Interviewer: Which surface does this minibinder cover on its target, an acyl-CoA thioesterase from a Bdellovibrionales bacterium?

The target is: MAQTYTEPYQVFLDDIDYWGVVSHHKWIAIFERLRTKAFAEPFKELLGAGFGLVVAGLTVSYKKPGIFNQKLTVEITPQSVGRASFEVKQVARDEKGEVLVEANVHLVYVDRAGRPVKVPDDARKRFLE

The starting binder is: SEQSKTFPDGSTLTVTYDPKEQKFKASLNGKERGVLEIELNGDIEWNAKFEQLSPDLFSADIAYKGVNSSKPYYAEILVRPIDDD

Here is the predicted structure of the unmutated complex.
């Protein structure tokens, strides 16, 4: 079972929409930034030379609103690895551990031309560790 | 239960809900691209609004609630037609 990567996140005023809560697209951006951090160092060799990860699928459930100045924990957890893909789960929790937003992300490993390519065996093992 | 849309380019985005597993599943052109577990006991009512945002990006916006509740919940699905098999 692979380990969860976790960071603190504090809701800022520019996260807040007209309704006084964190907007849906801000959650998506927060989760994207977390993925970038989680993959940057452990998979540095994987992501060089024009290879990359593209989001082929993203599902998000908005369970509880985020409010100004709220202190959260944002998480990313490996779920599985396919031939050319990674699955991750991302969660934003309040200080009591209650889930605000939950996402599942299907990432595809691609070459310079955007074509899916096999995940190297060492990257597969490292993702699952 | 199931809702789907076939877009002008022939692409089909399908969302299913399995009440036993309490999961929404999204498929694009027959390939599963997403799973979303919900924590709502009992029967739900739900509706999906489907859009093609660009030639290679599709969305489903889901609103759901318990059949005996007035509290809505929201989910969003974004998928690309990429064949990783």
């Amino acid at each position: 079972m692979a380990q969860t990567y976790t960071e603190p996140y504090q809701v800022f005023l520019d996260d807040i929409d007209y309704w006084g809560v964190v907007s849906h697209h801000k959650w998506i951006a927060i989760f994207e930034r977390l993925r970038t951090k989680a993959f940057a160092e452990p998979f540095k060799e994987l992501l060089g030379a024009g290879f990359g990860l593209v989001v082929a699928g993203l599902t998000v459930s908005y369970k509880k609103p985020g409010i100004f100045n709220q202190k959260l924990t944002v998480e990313i957890t490996p779920q599985s690895v396919g031939r050319a893909s990674f699955e991750v789960k991302q969660v934003a929790r309040d200080e009591k551990g209650e889930v605000l937003v939950e996402a599942n992300v299907h990432l595809v490993y691609v070459d310079r031309a955007g074509r899916p390519v096999k995940v190297p065996d060492d990257a597969r093992k490292r993702f699952l560790e | 239960s199931e809702q789907s849309k076939t877009f002008p380019d022939g692409s089909t985005l399908t969302v299913t809900y399995d009440p036993k597993e309490q999961k929404f599943k999204a498929s694009l052109n027959g390939k599963e691209r997403g799973v979303l577990e919900i924590e709502l006991n009992g029967d739900i009512e739900w509706n999906a609004k489907f859009e093609q945002l660009s030639p290679d990006l599709f969305s489903a916006d889901i609103a759901y609630k318990g059949v005996n509740s007035s509290k809505p919940y929201y989910a969003e699905i974004l998928v690309r037609p990429i064949d990783d098999d």

Designer: It covers the exposed edge of a beta sheet. The binder's seventh strand pairs with that edge, with backbone hydrogen bonds from its Tyr74, Glu76, Leu78 and Arg80 to the target's Tyr62, Val60, Leu58 and Ala56, respectively. Its fourth strand rests against target Thr59 and Ser61, and its tail reaches target Ser85, His106 and Val108. All structures here are predicted, and the verdicts on binding are computed from them rather than measured.

Interviewer: Each design is compared with the best so far, the working design. What does Glu76Pro do in the binder's pairing strand?

Designer: It is predicted to weaken binding severely. Glu76 hydrogen-bonds to target Val60 through its backbone and to Tyr62 through its side chain; with proline, the binder cannot be placed reliably. Proline has no amide hydrogen to donate, which probably disrupts the strand pairing.

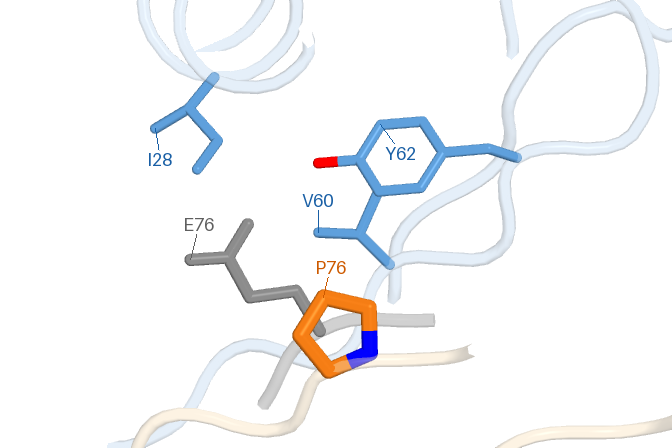
Glu76Pro near target Ile28, Val60 and Tyr62, with the old side chain gray, the new one orange and target residues blue. The close-ups each come from a single predicted structure, whose polar contacts are dashed; the text follows the consensus of the predictions, so the two can differ.

Interviewer: How about Glu37Pro together with Leu78Glu?

Designer: That pair ranks better, and both swaps enter the working design. In the fourth strand, Glu37 only grazes target Glu102, and proline has no lasting contact. Glu78 keeps leucine's backbone bond and packing with target Leu58, presumably packing through the nonpolar stem of its side chain. These contacts don't explain the gain, and neither swap can take the credit alone.

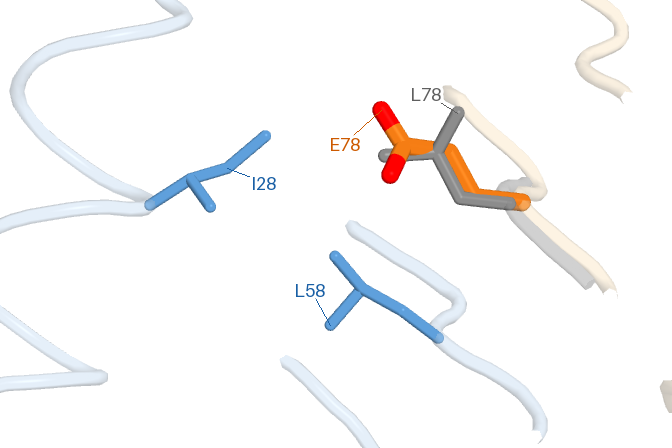
Leu78Glu beside target Ile28 and Leu58.

Interviewer: What happens with Glu76Val and Arg80Tyr?

Designer: Together they are predicted to be very damaging. Glu76 bonds to target Tyr62 and Arg80 to the backbone of target Val55, whereas the variant has no dependable bound arrangement. Valine and tyrosine generally suit strands, so lost polar contacts are a plausible cause, though this design cannot divide the blame.

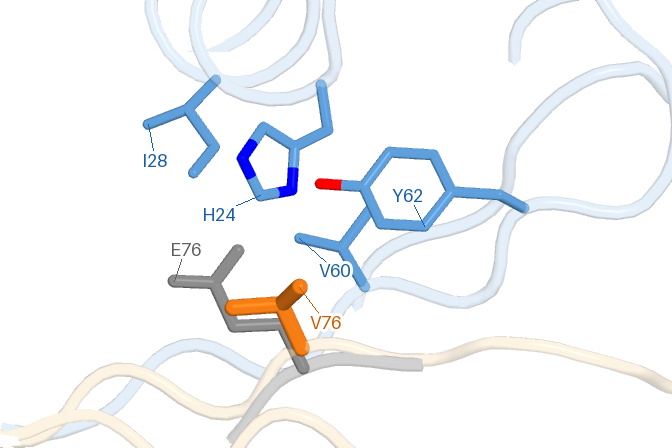
Glu76Val with target His24, Ile28, Val60 and Tyr62.

Interviewer: And Val35Ser, in the fourth strand?

Designer: It is predicted to be tolerated, ranking about level, so Val35 stays. In the working design, valine only brushes target Thr59, and serine does likewise. Elsewhere, binder Tyr74 gains packing against target His24, while binder Asp85 loses a backbone hydrogen bond with target Arg83. The side chain at 35 seems to contribute little.

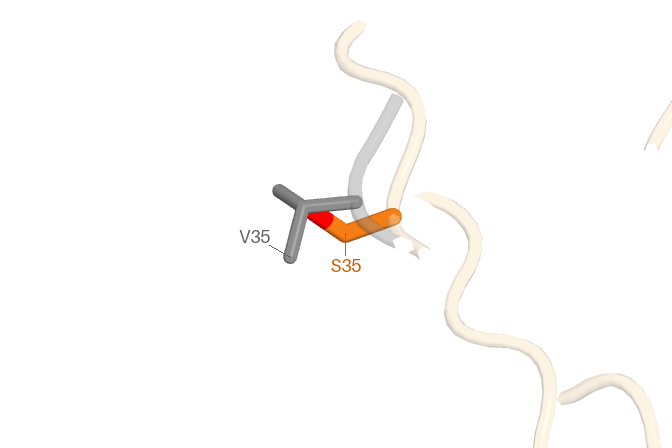
Val35Ser, with no target residue near enough to draw.

Interviewer: Where does Glu76Lys with Ile82Ala land?

Designer: It ranks worse. Lys76 keeps the backbone bond to target Val60 and lies against Ile28 and Tyr62, but the hydrogen bond to Tyr62 is gone. In the tail, Ile82 nestles against target Ala56, Val108 and Pro116, while alanine hardly reaches Ala56. Again the binder's Tyr74 gains its contact and Asp85 loses its bond. Either swap could account for the decline.

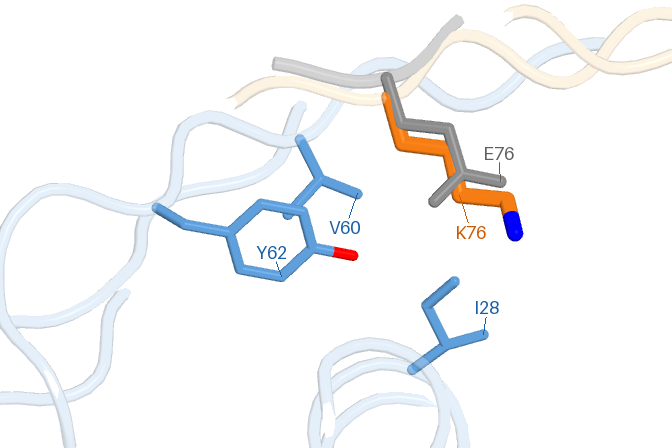
Glu76Lys next to target Ile28, Val60 and Tyr62.

Interviewer: What does Arg80Tyr do by itself?

Designer: Even alone, it is predicted to impair binding greatly. Arg80 pairs with and leans on target Ala56, besides bonding to the Val55 backbone; tyrosine leaves the binder's placement uncertain. Arginine's long, flexible side chain probably delivers a hydrogen bond donor where a rigid ring cannot. This swap could explain the earlier result with Glu76Val, so valine's own effect remains unknown.

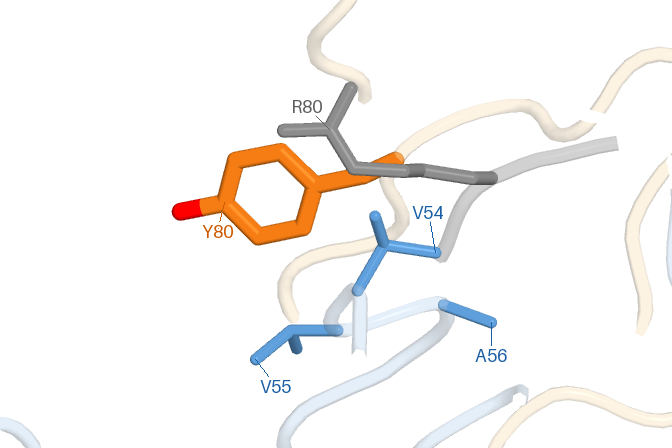
Arg80Tyr alongside target Val54, Val55 and Ala56.

Interviewer: How does Glu76Asn fare?

Designer: It ranks far worse. Asparagine preserves the backbone pairing with target Val60 but loses the hydrogen bond to Tyr62, and the tail's bond with target Arg83 also disappears. Being polar is apparently not enough here: glutamate's extra length, its charge or both seem to matter.

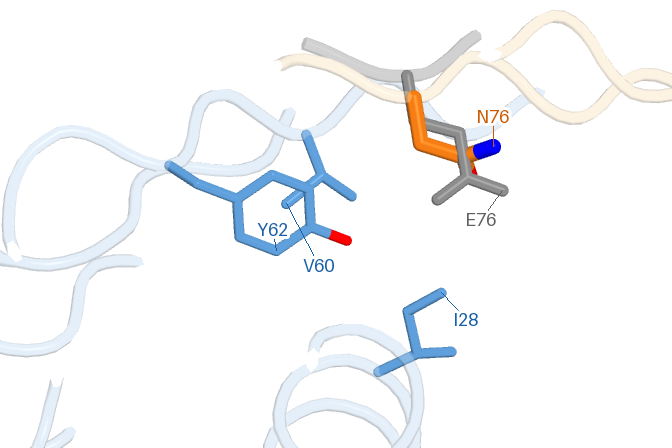
Glu76Asn with target Ile28, Val60 and Tyr62.

Interviewer: What about Glu78Trp, further along that strand?

Designer: Tryptophan is predicted to diminish binding sharply. Like glutamate, it pairs with and rests on target Leu58. Binder Val35 even gains a backbone hydrogen bond with target Thr59, and Glu76 adds packing against target Tyr62. The contacts leave the drop unexplained, although a bulky ring may fit this edge poorly.

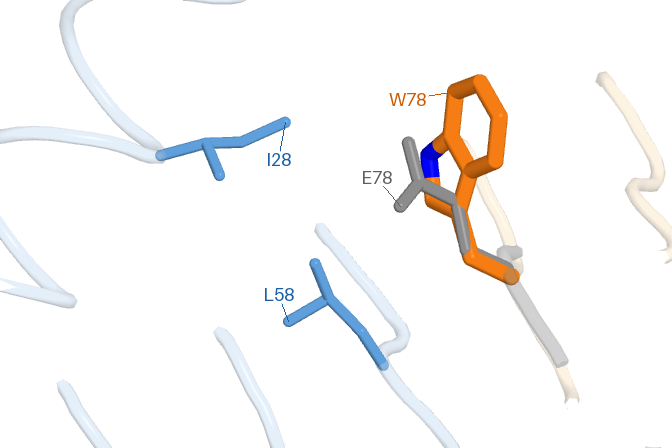
Glu78Trp near target Ile28 and Leu58.

Interviewer: And Glu39Lys combined with Glu78Phe?

Designer: The combination is predicted to weaken binding. Phe78 retains the contacts with target Leu58 and also reaches Ile28. However, Glu39, in a binder loop, forms a salt bridge with target Lys63, and lysine there makes no stable contact. The tail's bond with target Arg83 goes too. Putting like charges near each other is a likely cost, but phenylalanine may share the responsibility.

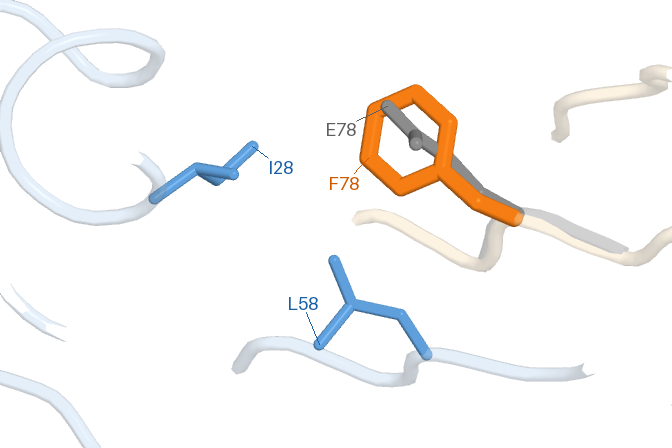
Glu78Phe beside target Ile28 and Leu58.

Interviewer: What comes of Ala75Gly plus Glu78Thr?

Designer: This design ranks far worse. Like alanine, Gly75 only skims target Val60, Ser61 and Tyr62. Thr78 holds the backbone bond to target Leu58 but no longer packs against it, and the fourth strand's added contacts with target Thr59 and Ser61 don't compensate. The lost packing may matter, or glycine's flexibility may loosen the pairing strand.

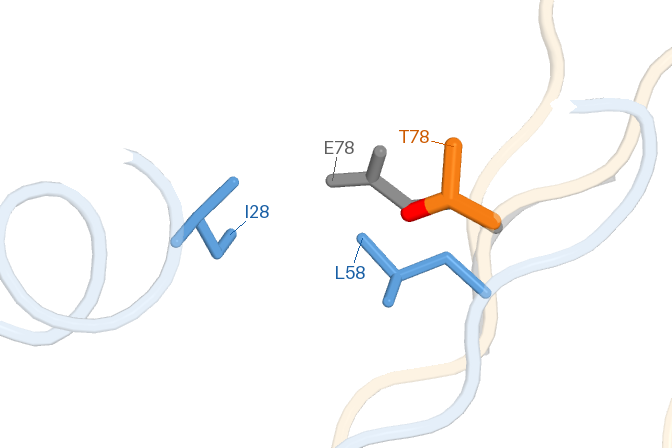
Glu78Thr with target Ile28 and Leu58.

Interviewer: How does Ile77Arg compare?

Designer: It is predicted to be highly damaging. Ile77 sits against target Thr59, and with arginine no trustworthy complex emerges. Side chains alternate sides along a strand, so 77 points away from 76 and 78. A compact, branched hydrophobic residue probably suits that face better than a long, charged one.

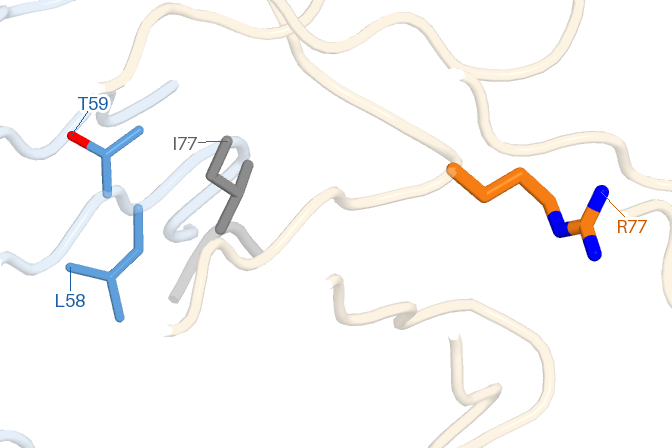
Ile77Arg, laid onto the earlier design's pose, near target Leu58 and Thr59.

Interviewer: Back in the fourth strand, what does Gly34His do?

Designer: Predicted binding is essentially unchanged, so the working design keeps glycine. Gly34 scarcely meets target Thr59, whereas histidine lies across Gly57, Leu58 and Thr59. There is evidently room for a side chain, but the cost of burying a polar ring may cancel the benefit of its packing.

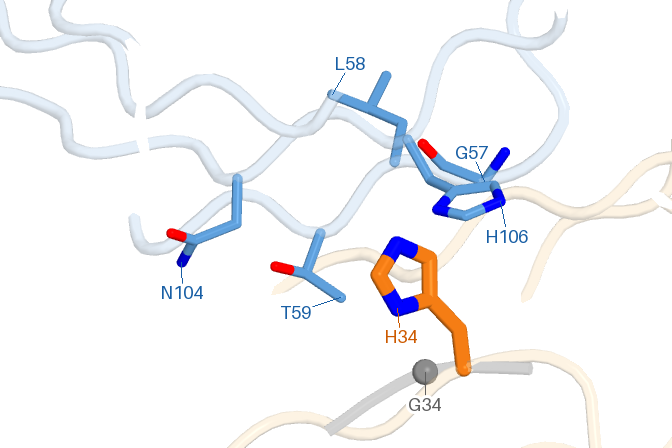
Gly34His with target Gly57, Leu58, Thr59, Asn104 and His106.

Interviewer: What about Val35Leu with Glu76Pro?

Designer: They are predicted to impair binding severely. Val35's light touch on target Thr59 and Glu76's bonds to target Val60 and Tyr62 give way to a complex too uncertain to interpret. Proline alone has that effect in the starting binder, so this says little about leucine.

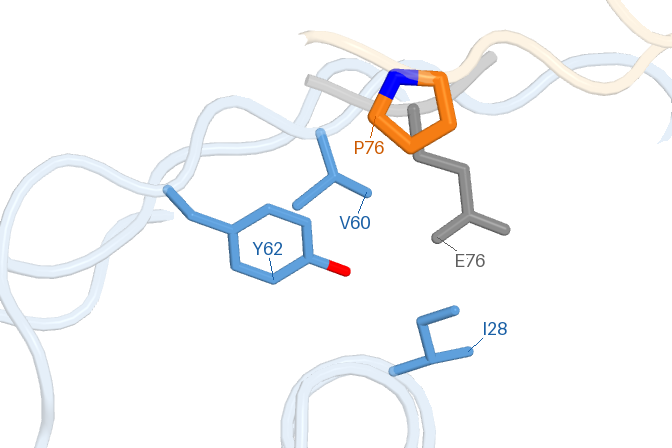
Glu76Pro beside target Ile28, Val60 and Tyr62.

Interviewer: And Ile77Gln with Asp83His?

Designer: That design ranks far worse, and its binding arrangement is unresolved. Ile77 packs against target Thr59, while Asp83, in the tail, only grazes target Pro116. Given the arginine result, losing isoleucine is the likelier cause, though the two swaps aren't separated here.

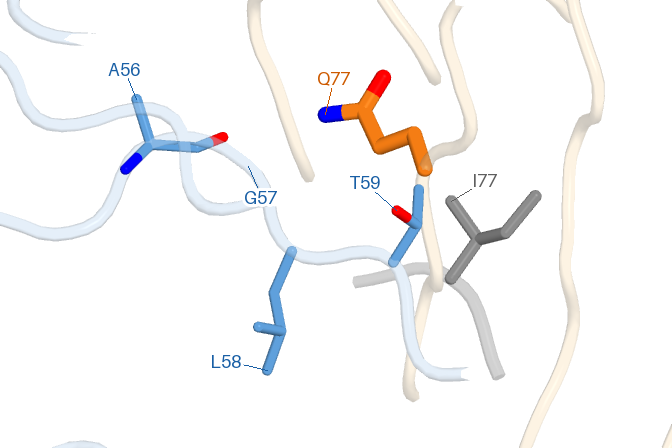
Ile77Gln near target Ala56, Gly57, Leu58 and Thr59.

Interviewer: How do Leu36Glu and Val79Ile do together?

Designer: They are predicted to diminish binding. Leu36 rests on target Thr59; glutamate keeps that contact and adds hydrogen bonds to Thr59, Ser61 and Asn104. Position 79 makes little contact either way, but neighboring Arg80 loses its bond to the target's Val55 backbone. That loss may matter, and the new hydrogen bonds may not repay the cost of taking a charged group out of water.

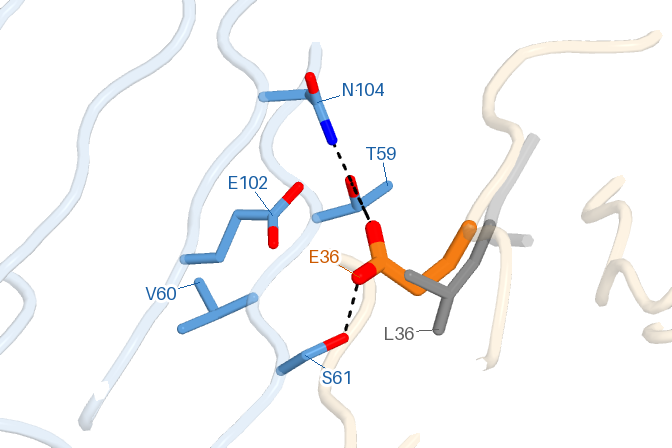
Leu36Glu with target Thr59, Val60, Ser61, Glu102 and Asn104.

Interviewer: What does Asn41Asp do in the binder's loop?

Designer: It is predicted to improve binding and joins the working design. Neither residue makes a persistent target contact, and the tail's bond with target Arg83 is lost, so the contacts offer no explanation. A longer-range charge effect or a change in the loop's preferred shape is possible.

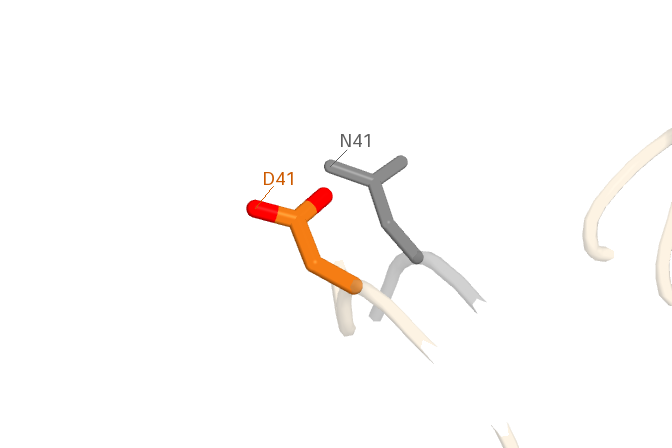
Asn41Asp, with no target residue close enough to show.

Interviewer: And Gly34Met?

Designer: Methionine is predicted to boost binding greatly, and it is carried forward. Where glycine hardly reaches target Thr59, it packs across Gly57, Leu58, Thr59 and His106. Binder Ile82 also trades target Pro116 for Val54. Histidine covers much of the same patch without benefit, so the gain plausibly comes from a flexible, nonpolar chain that molds to the sheet and extends to His106.

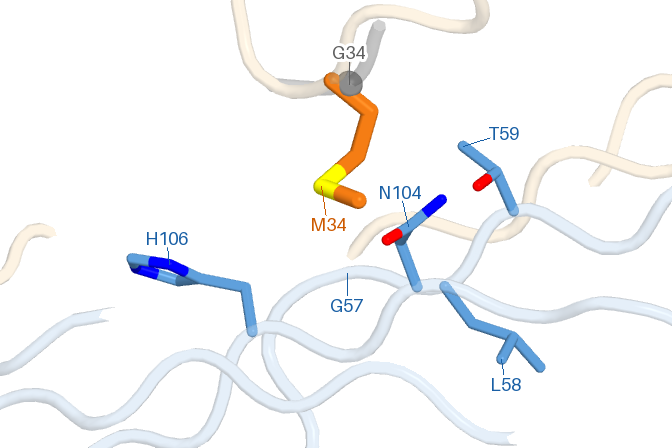
Gly34Met with target Gly57, Leu58, Thr59, Asn104 and His106.

Interviewer: Which design is best overall?

Designer: The one carrying Gly34Met, Glu37Pro, Asn41Asp and Leu78Glu. It ranks far better than the starting binder, and its interface is predicted with confidence.

Its sequence is: SEQSKTFPDGSTLTVTYDPKEQKFKASLNGKERMVLPIELDGDIEWNAKFEQLSPDLFSADIAYKGVNSSKPYYAEIEVRPIDDD

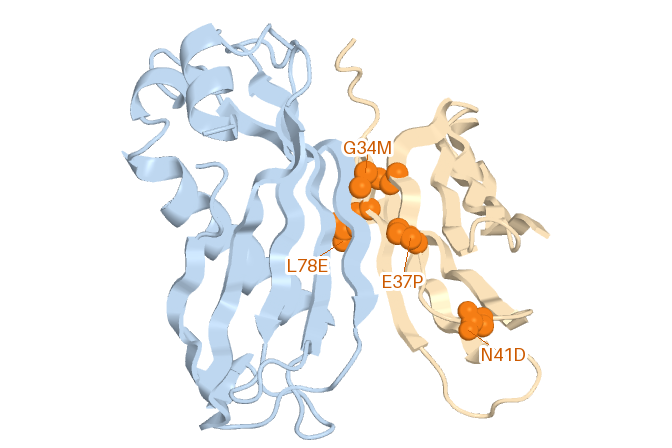
The whole final complex, with the target pale blue, the binder pale orange and side chains that differ from the start as orange spheres.

Interviewer: So what does this target want from a binder?

Designer: The predictions favor an unbroken strand paired with the target's edge from Ala56 to Tyr62. Along it, they favor Glu76 to hydrogen-bond with target Tyr62, hydrophobic Ile77 against target Thr59, and Arg80 to reach the target's Val55 backbone. Glutamate suits binder position 78, although its gain is seen only alongside Pro37.

Beside that strand, they favor a flexible, nonpolar side chain at binder position 34, covering target Gly57 through Thr59 and His106, and aspartate at binder position 41, for unclear reasons. Keeping the binder's hydrophobic Leu36 and Ile82, and its acidic Glu39 opposite target Lys63, also looks useful, though that evidence comes from paired swaps.

They disfavor proline or asparagine at binder position 76, arginine and probably other polar residues at 77, tryptophan at 78 and tyrosine at 80. Added contacts alone don't ensure stronger predicted binding: the largest gain comes from new nonpolar packing that leaves the pairing strand's hydrogen bonds intact.